Target, a HicB-like antitoxin of toxin-antitoxin system domain-containing protein from Chlamydomonas: MKVSFVGVHFVFGPEWNEIWVPDVGGACVMASSIDEAMADITSQLEACLEDYTDTGRDIPPASDEAKAMVKAADMLKDFQVEMPGAYPQPTAQHVVVVTCELMDGRDSANVPSSYVPSGPDKGKHQPIYAK

Starting nanobody binder, numbered sequentially along the chain: QVQLQESGGGLVQAGGSLRLSCAASGTINSLNLMGWYRQAPGKERELVAGIYLKGRTNYADSVKSRFTISRDNAKNTVYLQMNSLKPEDTAVYYCAAFDFNPHGASYWGQGTQVTVSS

Folding the sequences together gives this model.
């Protein structure tokens, strides 16, 4: 079963790309390029979701793009307060869609958790700056 | 809960070296960032060095080239090698870690005193 979540791609500096999936704990990666980050977050999200199903927890509901962006921005702000100086202000912030495969039989089929993109895919990765 | 234990602090003459260690224990899910902060009397706590999940490092300008942070993921331990120490480096050094999740959790050690005499 395939599920999709909205991720937020932060650019914090040269060769410093992170993708955070704010709805799923532990679903974050750091990479030197967006292509590497996208590949890594797909695997990381799958591992995080397997932990949910392996422990009998319902998979978290997926936020839409606007909600995910707000969540990620709030998480970054909290992180910067808790860990001063650890993260600079991002120079860019983009919405991405992260899709992974859930294992059979253990998926939370009764959970309305998969993100469904609205409209055409083309041009959806435009830069969005934090509020 | 994650518990952080610092060691390696002490008194050293200017120009000397110390190596701080911080071992993480407890229920560890994912520690995206581990690092060292310091606080001198009358000053705010400041980041000294951080090491991120994929090994990226970040240093305060005042310690670049003199301090080196490293991590042993198998031991959940982070190290700070402090060379060419100056009296200005005198502070309590705190280990810090952040467990990335939607509810966010930061963990702090009790601190270890580093005193650099001139």
């Amino acid at each position: 079963m395939k599920v999709s979540f909205v991720g937020v791609h932060f650019v914090f500096g040269p060769e410093w790309n992170e993708i955070w999936v704010p709805d799923v704990g532990g679903a974050c990666v750091m990479a030197s390029s967006i292509d590497e980050a996208m590949a890594d977050i797909t695997s990381q999200l799958e591992a995080c979701l397997e932990d949910y199903t392996d422990t009998g927890r319902d998979i978290p509901p997926a936020s839409d793009e606007a909600k995910a962006m707000v969540k990620a921005a709030d998480m970054l702000k909290d992180f910067q307060v808790e860990m001063p100086g650890a993260y600079p202000q991002p120079t860019a912030q983009h919405v991405v869609v992260v899709t992974c495969e859930l294992m059979d039989g253990r998926d939370s089929a009764n959970v309305p958790s998969s993100y469904v993109p609205s409209g055409p895919d083309k041009g959806k990765h435009q830069p969005i700056y934090a509020k | 809960q994650v518990q952080l234990q610092e060691s390696g602090g002490g008194l050293v003459q200017a120009g000397g070296s110390l190596r701080l260690s911080c071992a993480a224990s407890g229920t560890i899910n994912s520690l995206n960032l581990m690092g060292w902060y310091r606080q001198a009397p009358g000053k705010e706590r400041e980041l000294v060095a951080g090491i991120y999940l994929k090994g990226r490092t970040n240093y305060a300008d005042s310690v670049k080239s003199r301090f080196t942070i490293s991590r042993d993921n198998a031991k959940n331990t982070v190290y700070l090698q402090m060379n060419s120490l100056k009296p200005e480096d005198t502070a309590v050094y705190y280990c810090a870690a952040f467990d990335f999740n939607p509810h966010g959790a930061s963990y702090w050690g009790q601190g270890t005193q580093v005193t650099v005499s001139s």

All structures and outcomes described here are computed predictions that no measurement has verified.

## Mutant 1: R56E

With R56E, predicted binding drops sharply. In binder CDR2, R56 lies against target W16 and M30 and hydrogen-bonds to the target E15 backbone. The mutant cannot be placed reliably. Reversing the charge near an acidic target residue may cause repulsion.

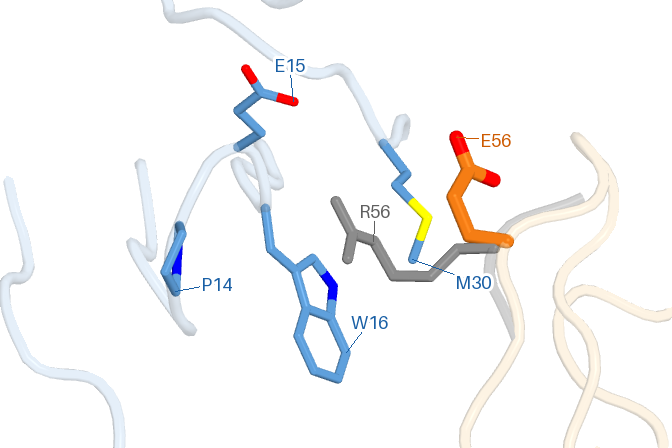
R56E laid onto the earlier pose near target P14, E15, W16 and M30, with the old side chain gray, the new one orange and target residues blue. Each close-up shows one of several predicted models, with close polar atoms joined by dashes; the discussion ignores those that don't recur across predictions.

## Mutant 2: F100T+N101R

The binding outlook for F100T+N101R is likely negative. In binder CDR3, F100 contacts target W20, G26, A27, C28 and M75, while binder N101 only grazes the surface. No dependable pose emerges. A small polar threonine may suit this largely nonpolar patch poorly, although the arginine could also be responsible.

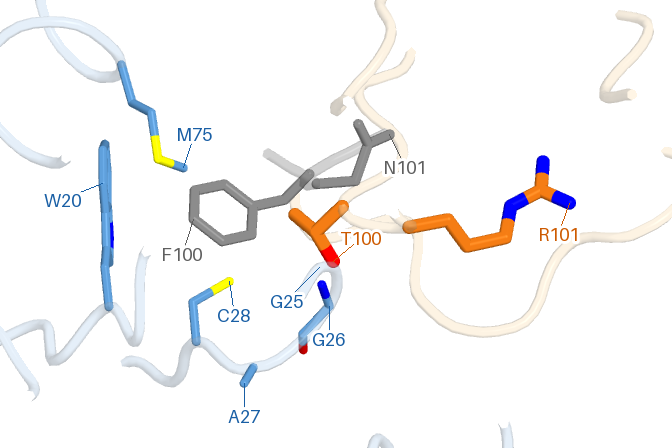
F100T+N101R near target W20, G26, C28 and M75.

## Mutant 3: F98L

According to the model, F98L likely enhances binding, and it is carried forward. The binder's CDR3 leucine keeps the phenylalanine's contacts with target F79 and M83 and adds Y87. Binder L33 also reaches target A86, suggesting that a smaller hydrophobic side chain lets the surfaces settle together.

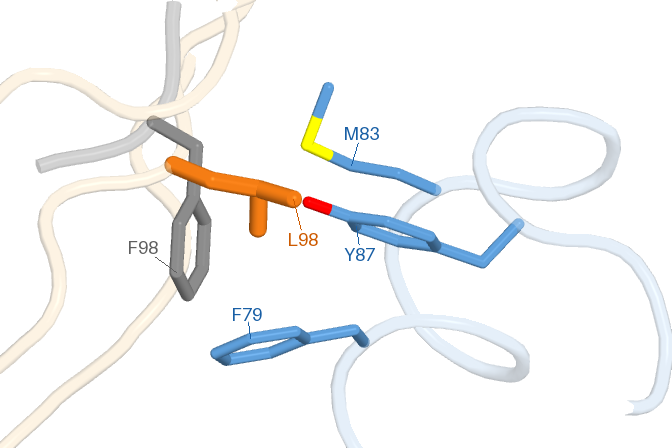
F98L with target F79, M83 and Y87.

## Mutant 4: S30R+N101S

The predicted effect of S30R+N101S is favorable for binding, and both mutations are kept. In binder CDR1, S30 scarcely reaches target G26 and C28. The longer arginine rests against both and hydrogen-bonds to target Q44 and the C28 backbone. Binder position 101 stays peripheral, so the contacts point to the arginine, although neither mutation is tested alone.

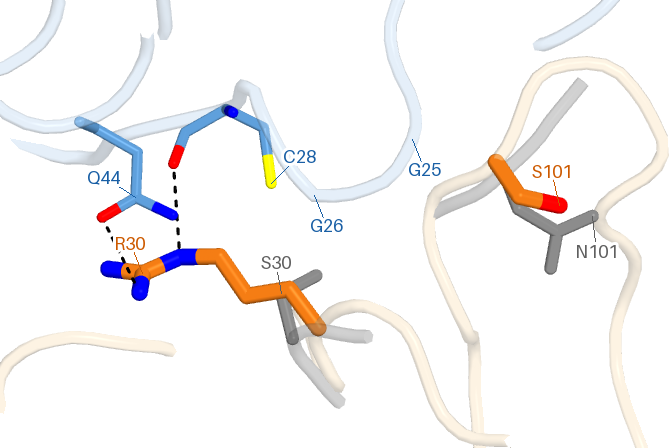
S30R+N101S with target G25, G26, C28 and Q44.

## Mutant 5: L53N+R56I

In mutant L53N+R56I, modelled binding is greatly diminished relative to the best design so far. Binder L53 had covered target C28, V29 and M30, and binder R56 had met target W16 and M30. Their replacements make only glancing contact, the pose shifts, and binder R30 loses target C28. Reduced CDR2 packing is a plausible cause.

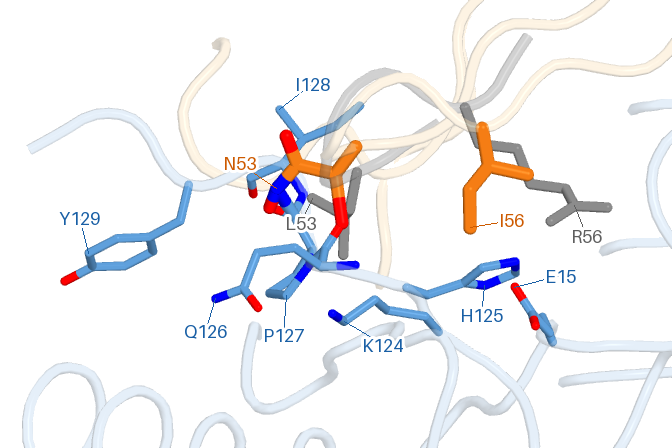
L53N+R56I with target E15 and K124 through Y129.

## Mutant 6: N32Y+F100V+G104I

With N32Y+F100V+G104I, predicted binding goes up, and all three are retained. Where binder N32 made little contact, tyrosine lies against target E18, C28, V29 and F79, hydrogen-bonding to E18 and the V29 backbone. Binder I104 supplies a side chain that glycine lacked, reaching target M75, D78 and F79.

Binder V100 gives up the phenylalanine's broad packing but keeps its backbone hydrogen bond to target G26 and meets F79. The combined gains appear to outweigh this loss and the reduced packing of binder R30.

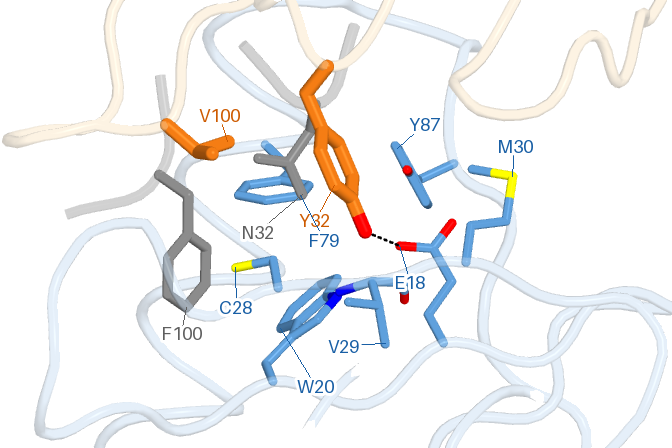
N32Y and F100V with target E18, W20, C28, V29 and F79.

## Mutant 7: R56P+A97P

For R56P+A97P, the predicted binding outlook is strongly negative. Binder R56 had contacted target W16 and the P14 backbone, while binder A97 only brushed target M83. The mutant has no reliable pose. Proline restricts the backbone and lacks an amide hydrogen, so either substitution could distort the binder.

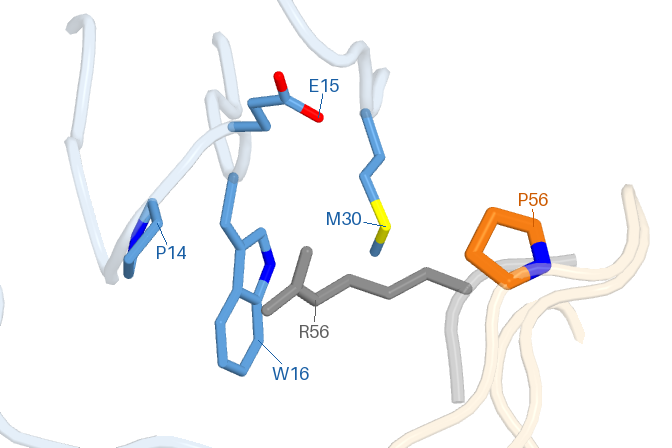
R56P laid onto the earlier pose near target P14, E15, W16 and M30.

## Mutant 8: N29V+L53N

The model indicates that N29V+L53N likely enhances binding, and both are carried forward. Binder position 29 has no consistent target contact before or after. Binder L53 by now only skims target M30, whereas asparagine hydrogen-bonds to the target C28 backbone. Neighboring binder Y52 exchanges contacts with target W16 and A86 for hydrogen bonds to E18 and Y87. The contrast with mutant 5 suggests that the result of L53N depends on its accompanying changes.

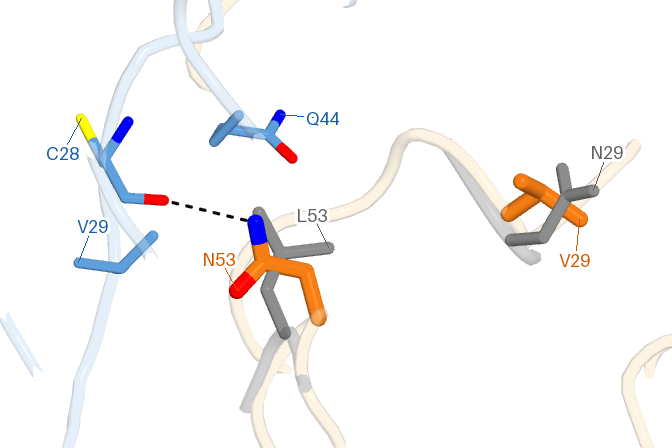
N29V+L53N near target C28, V29 and Q44, with the old binder laid onto the new pose.

## Mutant 9: Y52I+N53Y+A97F

The computed effect of Y52I+N53Y+A97F is unfavorable for binding. Binder I52 contacts target W16 and M30 but lacks the hydroxyl for bonding to E18 and Y87. Binder Y53 bonds to the backbone of target M30 instead of C28, and binder F97 finds no lasting contact. The lost CDR2 hydrogen bonds may explain the decline.

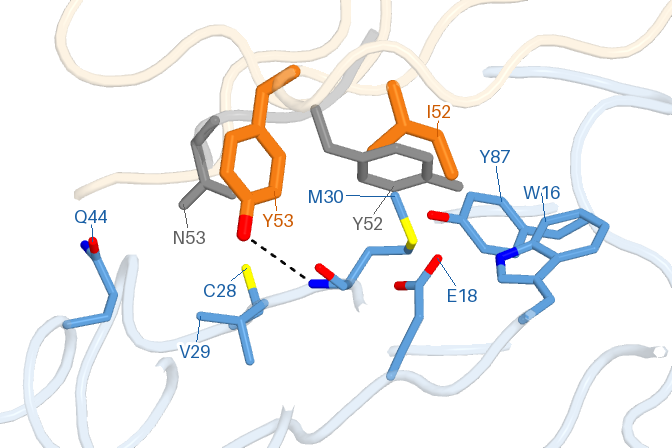
Y52I and N53Y with target W16, E18, C28, M30 and Y87.

## Mutant 10: N58W+S106K

In mutant N58W+S106K, predicted binding is greatly diminished. Binder position 58, previously marginal, now contacts target M83, P84 and A86. Binder K106 forms a salt bridge with target E82, replacing serine's side-chain and backbone hydrogen bonds. The pose shifts, and binder Y32 loses contacts with target E18, V29 and F79. The larger side chains seem to gain local interactions at the expense of the overall fit.

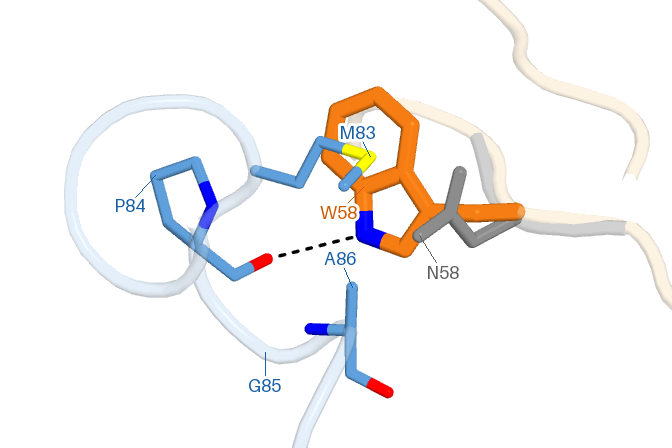
N58W near target M83 through A86, with the old binder laid onto the new pose.

## Mutant 11: Y32I+S106N

With Y32I+S106N, expected binding falls steeply. Of the tyrosine's partners, binder I32 retains only target C28, and its side chain cannot hydrogen-bond. Binder N106 keeps only part of the bonding to target E82. The binder repositions and its Y52 loses target E18, consistent with weakened anchoring at both sites.

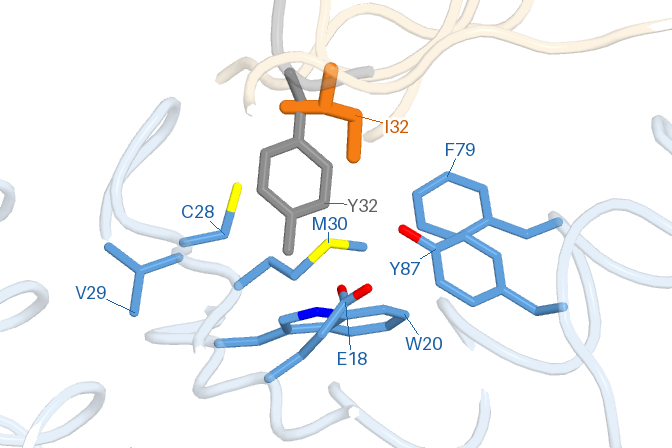
Y32I with target E18, C28, V29 and F79.

## Mutant 12: N53F

The binding outlook for N53F is likely negative. Binder F53 loses the hydrogen bond to the target C28 backbone and offers little packing in return. Binder Y52 also loses its bonds to target E18 and Y87. This single mutation suggests that asparagine both satisfies the target backbone and helps position its neighbor.

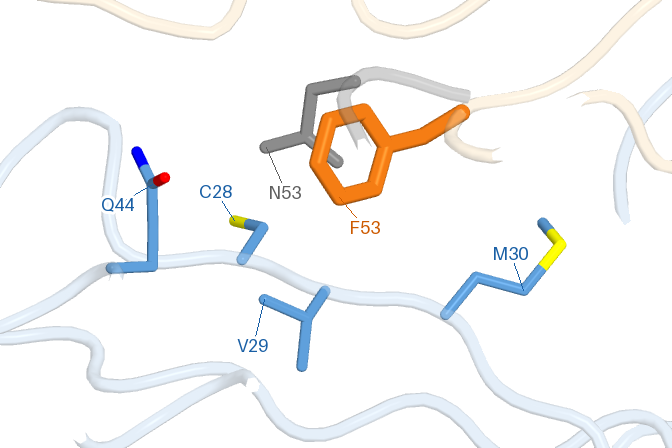
N53F with target C28, V29, M30 and Q44.

## Mutant 13: K54N+R56I+N58Q

According to the model, K54N+R56I+N58Q likely leaves binding about unchanged, and it is not adopted. Binder K54 had contacted target V29, D40, S43 and Q44, and binder R56 had formed a salt bridge with target E36. Instead, binder N54 bonds to the target M30 backbone, while binder I56 meets target M30 and A31 and binder Q58 meets target W16. These exchanges apparently balance, so neither positive charge seems indispensable.

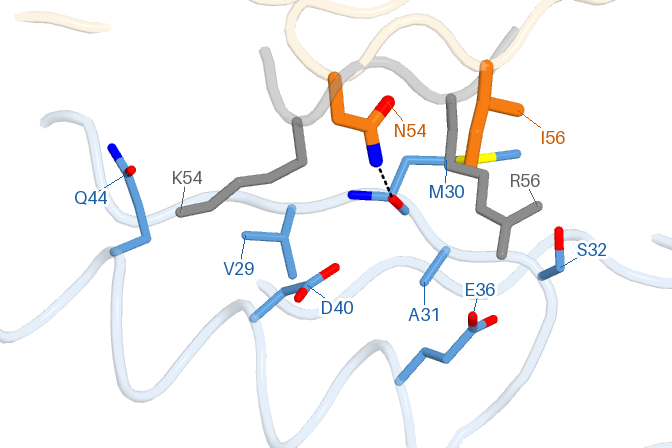
K54N and R56I with target V29, M30, A31, E36 and D40.

## Mutant 14: N53F+K54T+A97L

The predicted effect of N53F+K54T+A97L is strongly unfavorable for binding. Binder F53 and T54 settle against target M30, forfeiting hydrogen bonds to C28 and S43, while binder position 97 remains marginal. The pose changes and binder Y52 loses target E18. The decline exceeds that of N53F alone, suggesting an added cost from one or both other mutations.

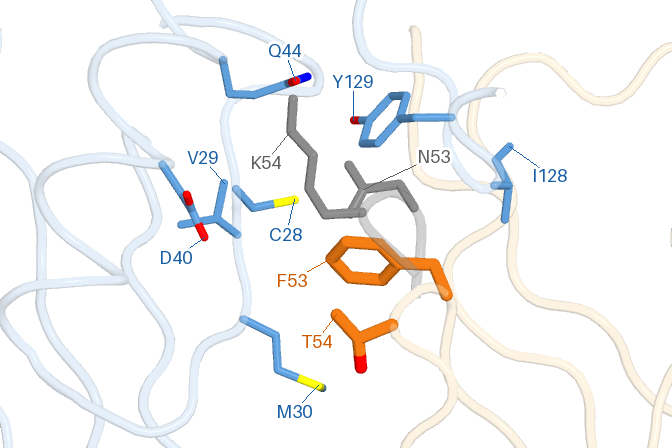
N53F and K54T with target C28, V29, M30, D40 and Q44.

## Mutant 15: L33I+N53W

In mutant L33I+N53W, modelled binding is greatly diminished. Binder I33 keeps target M83 and adds Y87, but binder W53 loses the bond to target C28 and hardly engages V29 and M30. Binder Y52 again loses target E18 and Y87, supporting the inference that a bulky aromatic neighbor disturbs it.

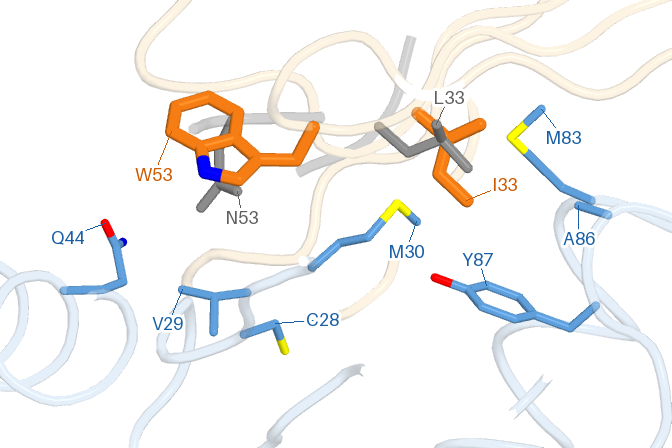
L33I+N53W with target C28, V29, M30, M83 and Y87.

## Mutant 16: R56L+S106D

With R56L+S106D, predicted binding goes down sharply. No trustworthy pose is obtained, so the explanation is tentative. Leucine cannot reproduce binder R56's salt bridge to target E36, and binder D106 would put a negative charge beside target E82, where serine had hydrogen-bonded.

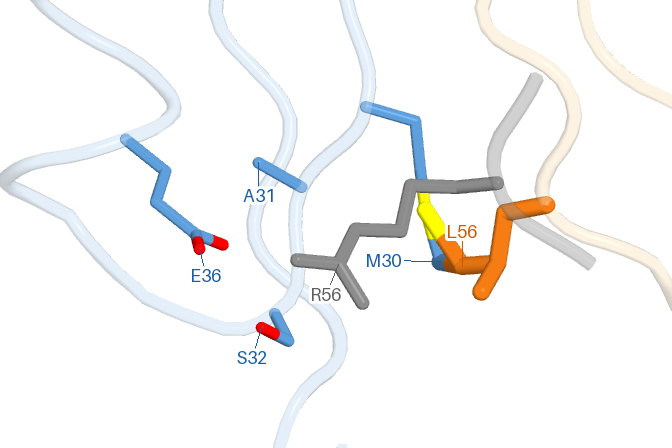
R56L with target M30, A31, S32 and E36.

## Final design and target preferences

The best design carries N29V+S30R+N32Y+L53N+F98L+F100V+N101S+G104I. It is predicted to bind far better than the starting nanobody, with a confidently modelled interface.

Final sequence: QVQLQESGGGLVQAGGSLRLSCAASGTIVRLYLMGWYRQAPGKERELVAGIYNKGRTNYADSVKSRFTISRDNAKNTVYLQMNSLKPEDTAVYYCAALDVSPHIASYWGQGTQVTVSS

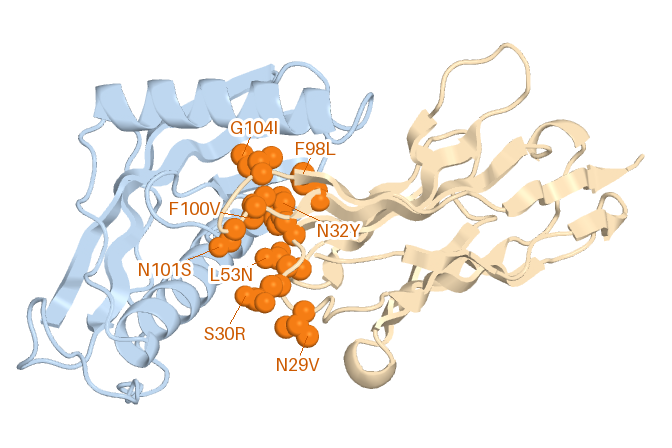
The final complex, with the target pale blue, the binder pale orange and side chains that differ from the start as orange spheres.

The predictions favor hydrophobic coverage of target M75, F79 and M83, supplied by the aliphatic binder residues L33, L98, V100 and I104. Of these, only the preference for leucine over phenylalanine at 98 is isolated. Binder framework residues Y37, L47 and W108 extend the coverage over target P84 and A86.

Along the target's strands, the predictions favor well-placed hydrogen bonds: tyrosines at binder positions 32 and 52 for target E18, and asparagine at binder 53 for the target C28 backbone. At binder 106, a small neutral serine appears best suited to target E82. Binder K54 and R56 complement target D40 and E36, although one uncharged combination does about as well.

The predictions disfavor aromatics at binder 53 and glutamate at 56. On the less direct evidence of combined mutations, they also argue against removing either tyrosine at 32 or 52, placing a larger or charged residue at 106, and introducing prolines at 56 and 97.